# Changing an antibody's interface with GpW

The target was the GpW protein of Desulfoluna spongiiphila: MAYTQDDLSAVQTAIISLATGKRVVRVMLSSGKTIEYDTAGLKDLKTLRSEIQAELNAAAGKRRFFRTVTSKGL

The starting antibody Fv, numbered sequentially along each chain, was: VH: EVQLVESGGGLVQPGGSLRLSCEASEITISDNYMNWVRQAPGKGLEWVSIITTRGVTDYADSVKGRFTISRDNSKNTMYLQMNSLRAEDTAVYYCARERGRRGLDFWGQGTLVTVSS VL: QSVLTQPPSVSAAPGQKVTISCSGSSSKVFINGVSWYQQLPGTAPKLLIYDNNKRASGIPDRFSGSKSGTSATLGITGLQTGDEADYYCGTPDPGSIGRVFGGGTKLTVL

The predicted pose of the binder on its target:
């Protein structure tokens, strides 16, 4: 499952909306999944944010390793 | 071929009620996110209401407390109960199927609601 | 309040190109993707473009979409008299389960 920066932004927007009084929100992931959340689901939504952030951080680390190796091999 | 057919429109006085129906073929209402969208004469599209596959509902602020979306899965039909109708509710009402980021990919032909003294 | 602004009208001659803009007030307005709908006179709306730039089934490639920041654009090339219609942008409203539409743009083919 490949997440995007747009997925992270969507989840963060949904968290803020619930925290500021919206009764229900939805997250529409780039994969095509759509999930509704209310305040009872806020913990699951924060867990999803952590998963997305961890995947994006890992991808950024792979790009950093690739650039470092390429630079030294010039 | 997917078809959505609205019915139940008509002329009603302010403060009155109507129930709109949207009957689906070739898709199952309960397996899809379903929407009501309206268009006042000579005006643009206005989103009205949604019911999700899990039965979660929401409404435009202009209709909250007056309109109720529901469905009857045995009849493969979605409804819009409209109470306390106002002149500004005069519009063609469409039902539409939503597929997430694909938007509203199937529409009915609409049913006209006229609220007039 | 998510508001999508479109020009009220555009026009061009057959064979020409037009663009129709759709602007939102928030940097996150189009986080859930933009869709475009065509409404021919006297008919229901029809989906043209979804997820910013993907054509719906059966839509010719002279219809295109793009998004940049808070602005989305529908492009139509090789205009035909049959393209004369109202065009609406729409998006799932960020932070809710509802949707919002632009005010619509009337395309006249002269």
């Amino acid at each position: 499952m490949a997440y995007t920066q747009d997925d992270l932004s969507a989840v963060q927007t949904a968290i803020i909306s619930l925290a500021t009084g919206k009764r229900v929100v939805r997250v529409m992931l780039s994969s095509g999944k759509t999930i509704e959340y209310d305040t009872a689901g806020l913990k699951d939504l924060k867990t999803l944010r952590s998963e997305i952030q961890a995947e994006l951080n890992a991808a950024a680390g792979k790009r950093r390793f690739f650039r470092t190796v390429t630079s030294k091999g010039l | 071929e997917v078809q959505l057919v609205e019915s139940g429109g008509g002329l009603v006085q302010p403060g009155g009620s109507l129930r709109l129906s949207c009957e689906a073929s070739e898709i199952t209402i309960s397996d899809n996110y379903m929407n009501w969208v309206r268009q006042a004469p000579g005006k643009g599209l206005e989103w009205v209401s949604i019911i999700t596959t899990r039965g979660v509902t929401d409404y435009a602020d202009s209709v909250k407390g007056r309109f109720t979306i529901s469905r009857d899965n045995s009849k493969n039909t979605m409804y819009l109960q409209m109470n306390s109708l106002r002149a500004e509710d005069t519009a063609v009402y469409y039902c539409a199927r939503e597929r997430g980021r694909r938007g509203l990919d199937f529409w009915g032909q609409g049913t006209l609601v006229t609220v007039s003294s | 309040q998510s508001v999508l602004t479109q020009p009220p009208s555009v026009s061009a001659a057959p064979g020409q190109k037009v663009t129709i803009s759709c602007s939102g007030s928030s940097s996150k307005v189009f986080i859930n993707g933009v869709s475009w709908y065509q409404q021919l006179p006297g008919t229901a709306p029809k989906l043209l473009i979804y997820d910013n730039n993907k054509r719906a089934s059966g839509i010719p490639d002279r219809f295109s979409g793009s998004k940049s920041g808070t602005s989305a654009t529908l492009g139509i090339t090789g205009l035909q008299t049959g393209d004369e219609a109202d065009y609406y942008c729409g998006t799932p409203d960020p932070g809710s389960i509802g949707r919002v539409f632009g005010g619509g743009t009337k395309l006249t083919v002269l």

All structures and binding effects were predicted from computer models, not measured.

## The loops around target M28

The first design combined heavy R101E with light K28N. Heavy R101 had hydrogen-bonded to the backbone of target M28, while light K28 grazed target T13. The variant showed poorer predicted binding, so the starting antibody remained the working design. No reliable pose emerged, perhaps because glutamate's side chain cannot donate the bond that arginine did.

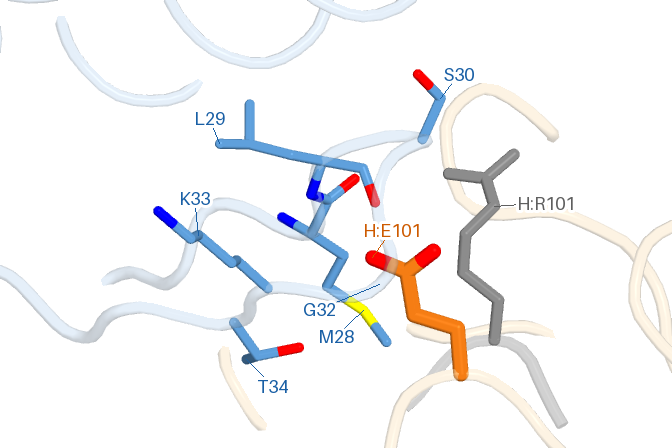
Heavy R101E overlaid on the earlier pose near target M28, L29 and S30, with the old side chain gray, the new orange and target residues blue. Throughout, dashed lines are the polar contacts of just the one model drawn; the description keeps to bonds found in a majority of the models.

Light N32L/G95I replaced an asparagine resting against target M28 and a glycine skimming target T13, S17, K22, V24 and V25. This variant was predicted to associate far less readily than the working design. Its placement was uncertain, though isoleucine may have crowded a space suited to glycine.

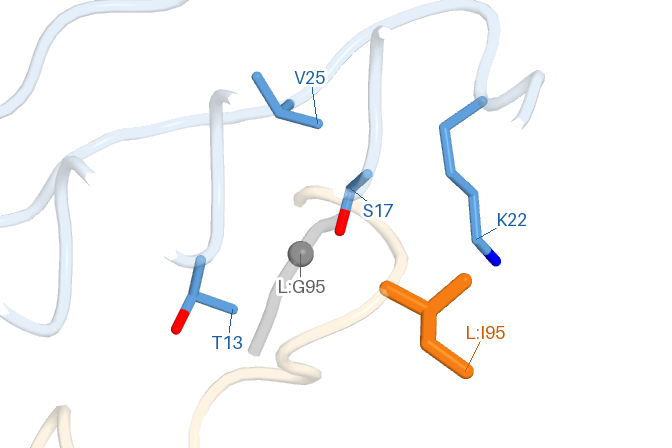
Light G95I overlaid on the earlier pose near target T13, S17, K22 and V25.

Heavy T57W came with light N32F. The threonine had made a backbone hydrogen bond to target R23, and the asparagine had touched target M28. Together, the changes greatly increased predicted affinity and entered the working design. Tryptophan kept the bond and also lay against target R23, while phenylalanine reached target A10, V27 and M28. Both rings probably buried more nonpolar surface, though their contributions could not be separated.

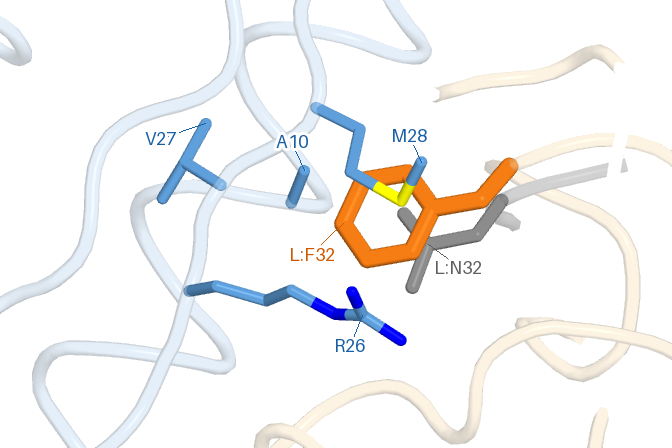
Light N32F beside target A10, V27 and M28.

## The strand residues R26 and E36 of the target

The next design paired heavy V56S with light R99N. The valine had contacted target V24, and the arginine had sat near the similarly positive target R26. With both introduced, the antibody became a tighter binder in the model, and both were kept. Serine still touched target V24 and hydrogen-bonded to target E36, while asparagine bonded to target R26. Relieved repulsion and new hydrogen bonds apparently outweighed the salt bridges lost from heavy R54 to target E36 and from heavy D58 to target R23.

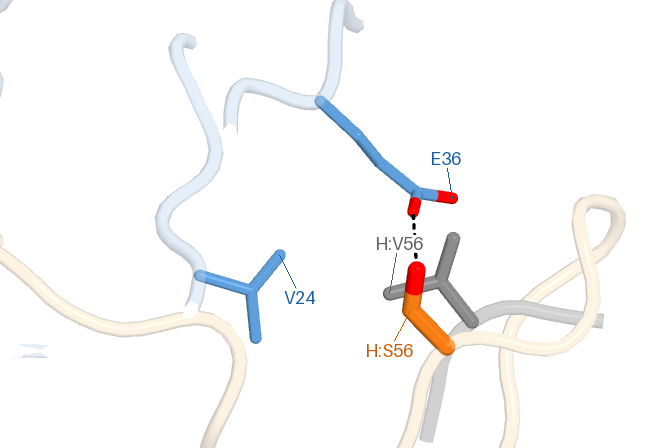
Heavy V56S beside target V24 and E36.

Heavy S56E and light S96N followed, replacing the serine at target V24 and E36 and another whose backbone bonded to that of target R26. This binder was predicted to underperform the working design. Glutamate formed a salt bridge with target R23 but approached the acidic target E36 and D38, probably a poor trade. Asparagine met target K22 and lacked the backbone bond.

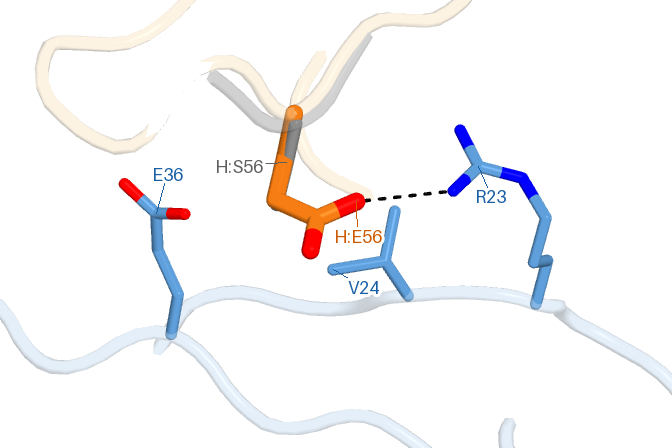
Heavy S56E beside target R23, V24 and E36.

Light I97P/N99D altered residues that both hydrogen-bonded to target R26, the isoleucine doing so through its backbone while lying along target V24 to R26. The variant was predicted to bind far worse and found no dependable pose. Proline lacks a backbone amide hydrogen and may have disrupted pairing with the target strand.

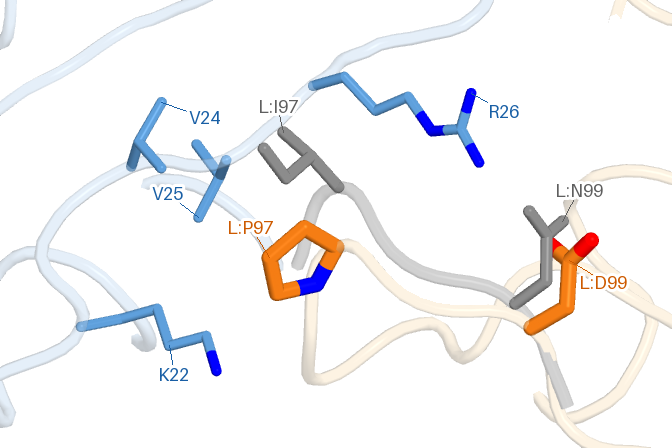
Light I97P/N99D overlaid on the earlier pose near target V24, V25 and R26.

Heavy I50E accompanied light S96Y. The isoleucine had only brushed target R26, the serine's backbone partner. Modelled binding was much poorer. Glutamate gained a salt bridge to target R26 and tyrosine touched target K22, but light positions 96 and 97 lost their backbone bonds, and heavy Y33 left target R26. The added charge pair seemingly could not compensate.

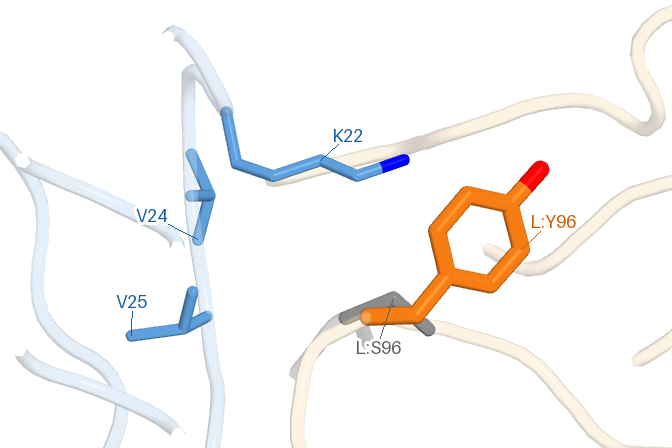
Light S96Y beside target K22, V24 and V25.

## Heavy CDR2 and light CDR1

Heavy R54S and light F32N removed an arginine lying against target E36 and the ring covering target A10, V27 and M28. The variant was expected to associate far less readily, and its pose was unresolved. Losing the ring's nonpolar contacts plausibly hurt, but the starting antibody had docked with light N32, so the heavy change may also have mattered.

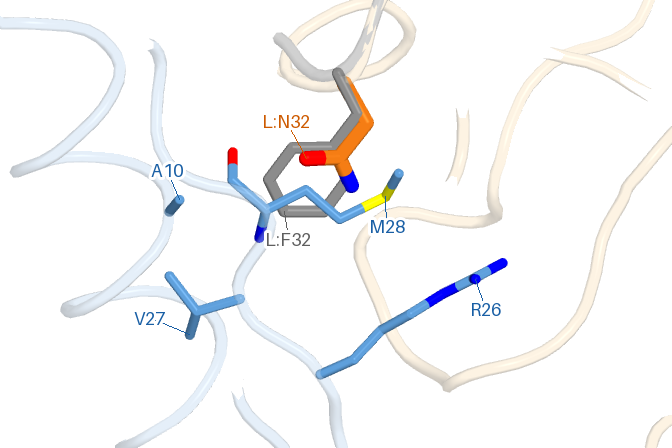
Light F32N overlaid on the earlier pose near target A10, V27 and M28.

## The CDR3 loops along the target strand

Heavy E98L was joined by light S96R. Both old residues had held target R26, by a salt bridge and a backbone bond respectively. The changes sharply decreased computed affinity. Leucine settled against target M28, and arginine scarcely reached target R26. Removing an acid and adding a base probably suited this positive patch badly.

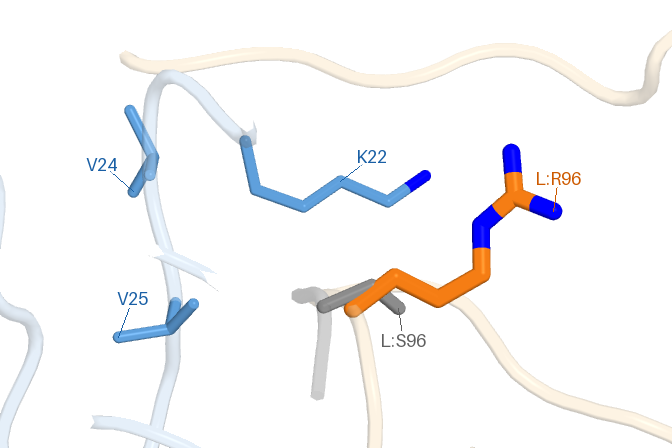
Light S96R beside target K22, V24 and V25.

Heavy R101S and light I97D replaced the arginine bonded to the backbone of target M28 and L29 and the isoleucine covering target V24 to R26. The antibody became a far weaker predicted binder, without a trustworthy pose. Serine was probably too short to reach, and aspartate ill suited to the valines.

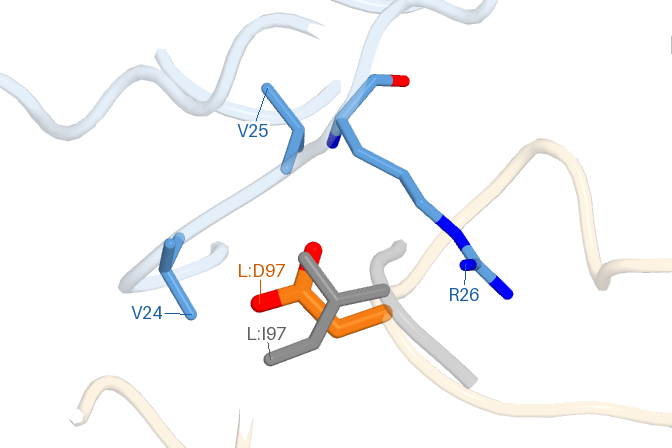
Light I97D overlaid on the earlier pose near target V24, V25 and R26.

Heavy R54V with light S96V revisited the contact at target E36 and the backbone pairing at target R26. This binder fell far below the working design in predicted binding. Heavy V54 hardly touched target E36. Light V96 kept the backbone bond and met target K22, which lost a salt bridge to heavy D58. Either weakened contact could have contributed.

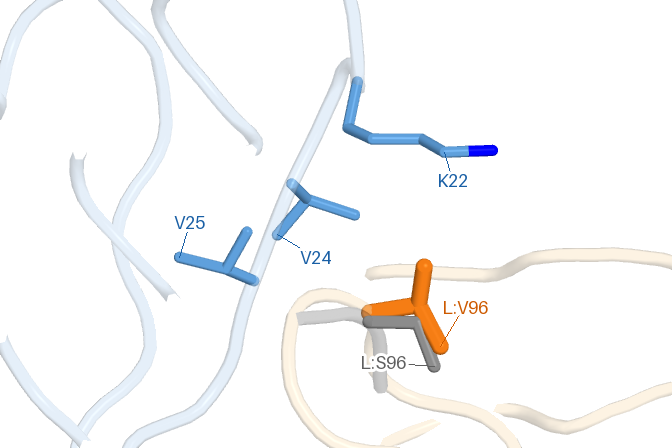
Light S96V beside target K22, V24 and V25.

Light P92L/S96G changed the proline against target M28 and the serine paired with target R26. The variant bound far worse in the model. Leucine touched both target residues and glycine kept the backbone bond, although heavy R101 lost its bond to target L29. These contacts did not explain so large a drop; a floppier loop was one possibility.

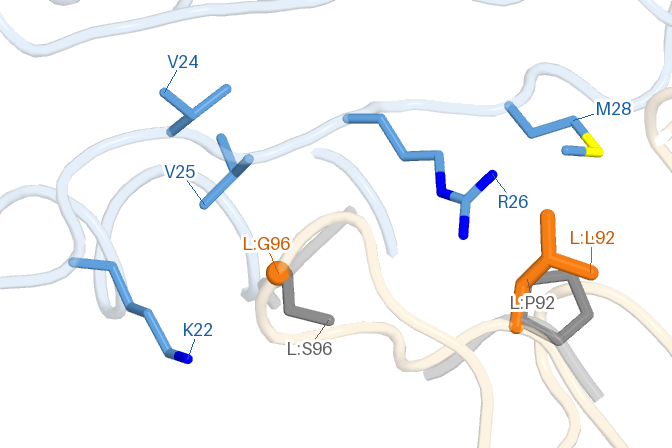
Light P92L/S96G beside target K22, V24, V25, R26 and M28.

## The target helix and neighboring strands

Light K28N/G98R replaced the lysine grazing target T13 and a glycine whose backbone bonded to target R26. The variant showed better predicted binding and became the working design. Asparagine hydrogen-bonded to target T13 on the helix, arginine preserved the backbone bond despite nearing the positive target K22, and heavy R101 gained contact with target M28. The helix bond may have helped, which suggested that heavy R101E had been the first design's liability.

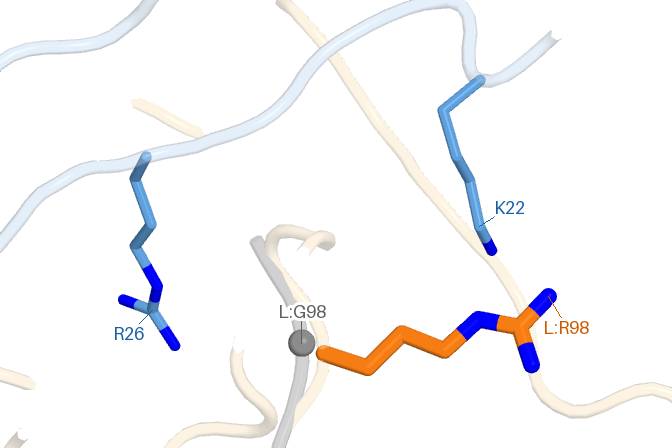
Light G98R beside target K22 and R26.

Heavy G100H came with light I97V. The glycine had skimmed target M28 and T34, while the isoleucine had spanned target V24 to R26. The variant was predicted to associate much less readily. The pose shifted, leaving histidine just brushing target E36 and valine without a lasting contact. Isoleucine's extra carbon may have mattered, or histidine's bulk may have displaced the antibody.

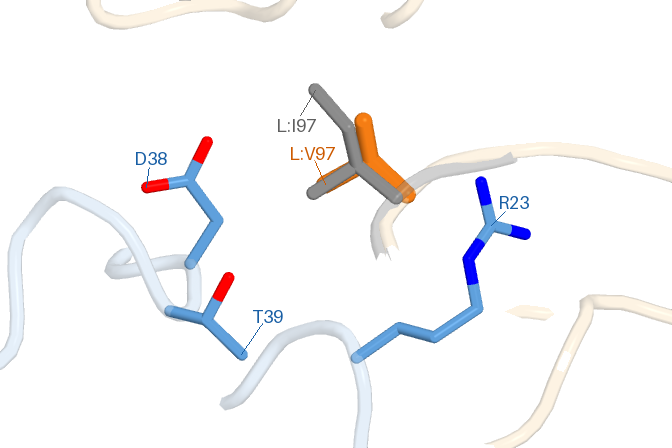
Light I97V near target R23, D38 and T39, with the old binder overlaid on the new pose.

Heavy R54D and light R98F exchanged arginines that had touched target E36 and R26, respectively. The changes greatly decreased predicted affinity, and no clear pose formed. Aspartate may have been repelled by target E36, although phenylalanine's share was unknown.

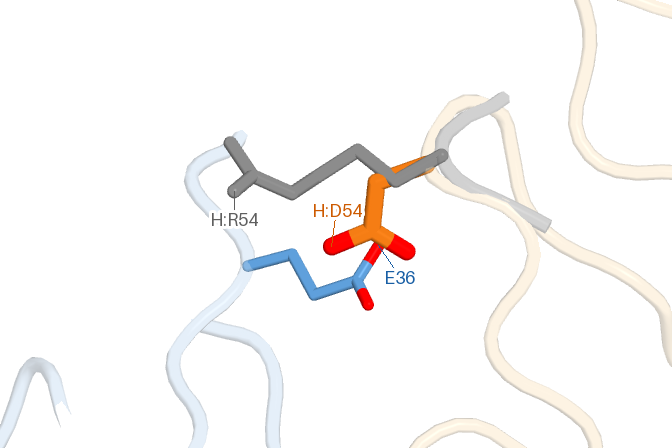
Heavy R54D overlaid on the earlier pose near target E36.

## The whole interface

The best design carried heavy V56S/T57W and light K28N/N32F/G98R/R99N. It had a confidently modelled interface and far better predicted binding than the start.

Its sequence was: VH: EVQLVESGGGLVQPGGSLRLSCEASEITISDNYMNWVRQAPGKGLEWVSIITTRGSWDYADSVKGRFTISRDNSKNTMYLQMNSLRAEDTAVYYCARERGRRGLDFWGQGTLVTVSS VL: QSVLTQPPSVSAAPGQKVTISCSGSSSNVFIFGVSWYQQLPGTAPKLLIYDNNKRASGIPDRFSGSKSGTSATLGITGLQTGDEADYYCGTPDPGSIRNVFGGGTKLTVL

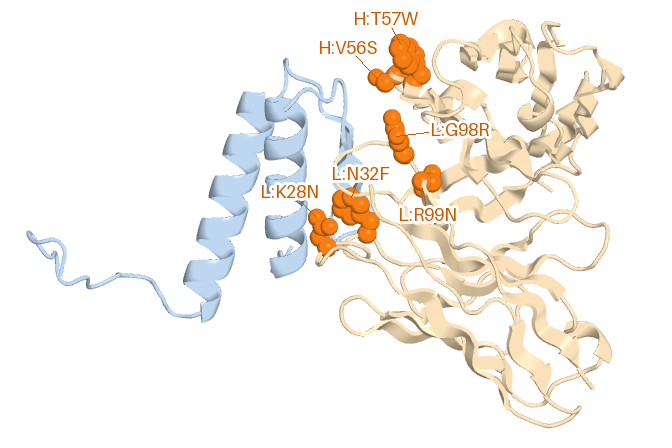
The final complex, with the target pale blue, the binder pale orange and side chains that differ from the start as orange spheres.

The predictions favored a binder built around target R26, with backbone bonds from light positions 96 to 98, isoleucine at light 97, an acid at heavy 98 and a neutral hydrogen-bonding side chain at light 99. Around that core, they favored aromatic rings at light 32 and heavy 57, small polar residues at heavy 56 and light 28, and long arginines at heavy 54 and 101.

They disfavored acids near target E36, positive charge at light 99, bulk at light G95 or heavy G100, and every tested replacement of light P92, S96 or I97. Because changes came in pairs, each single-position preference remained an inference.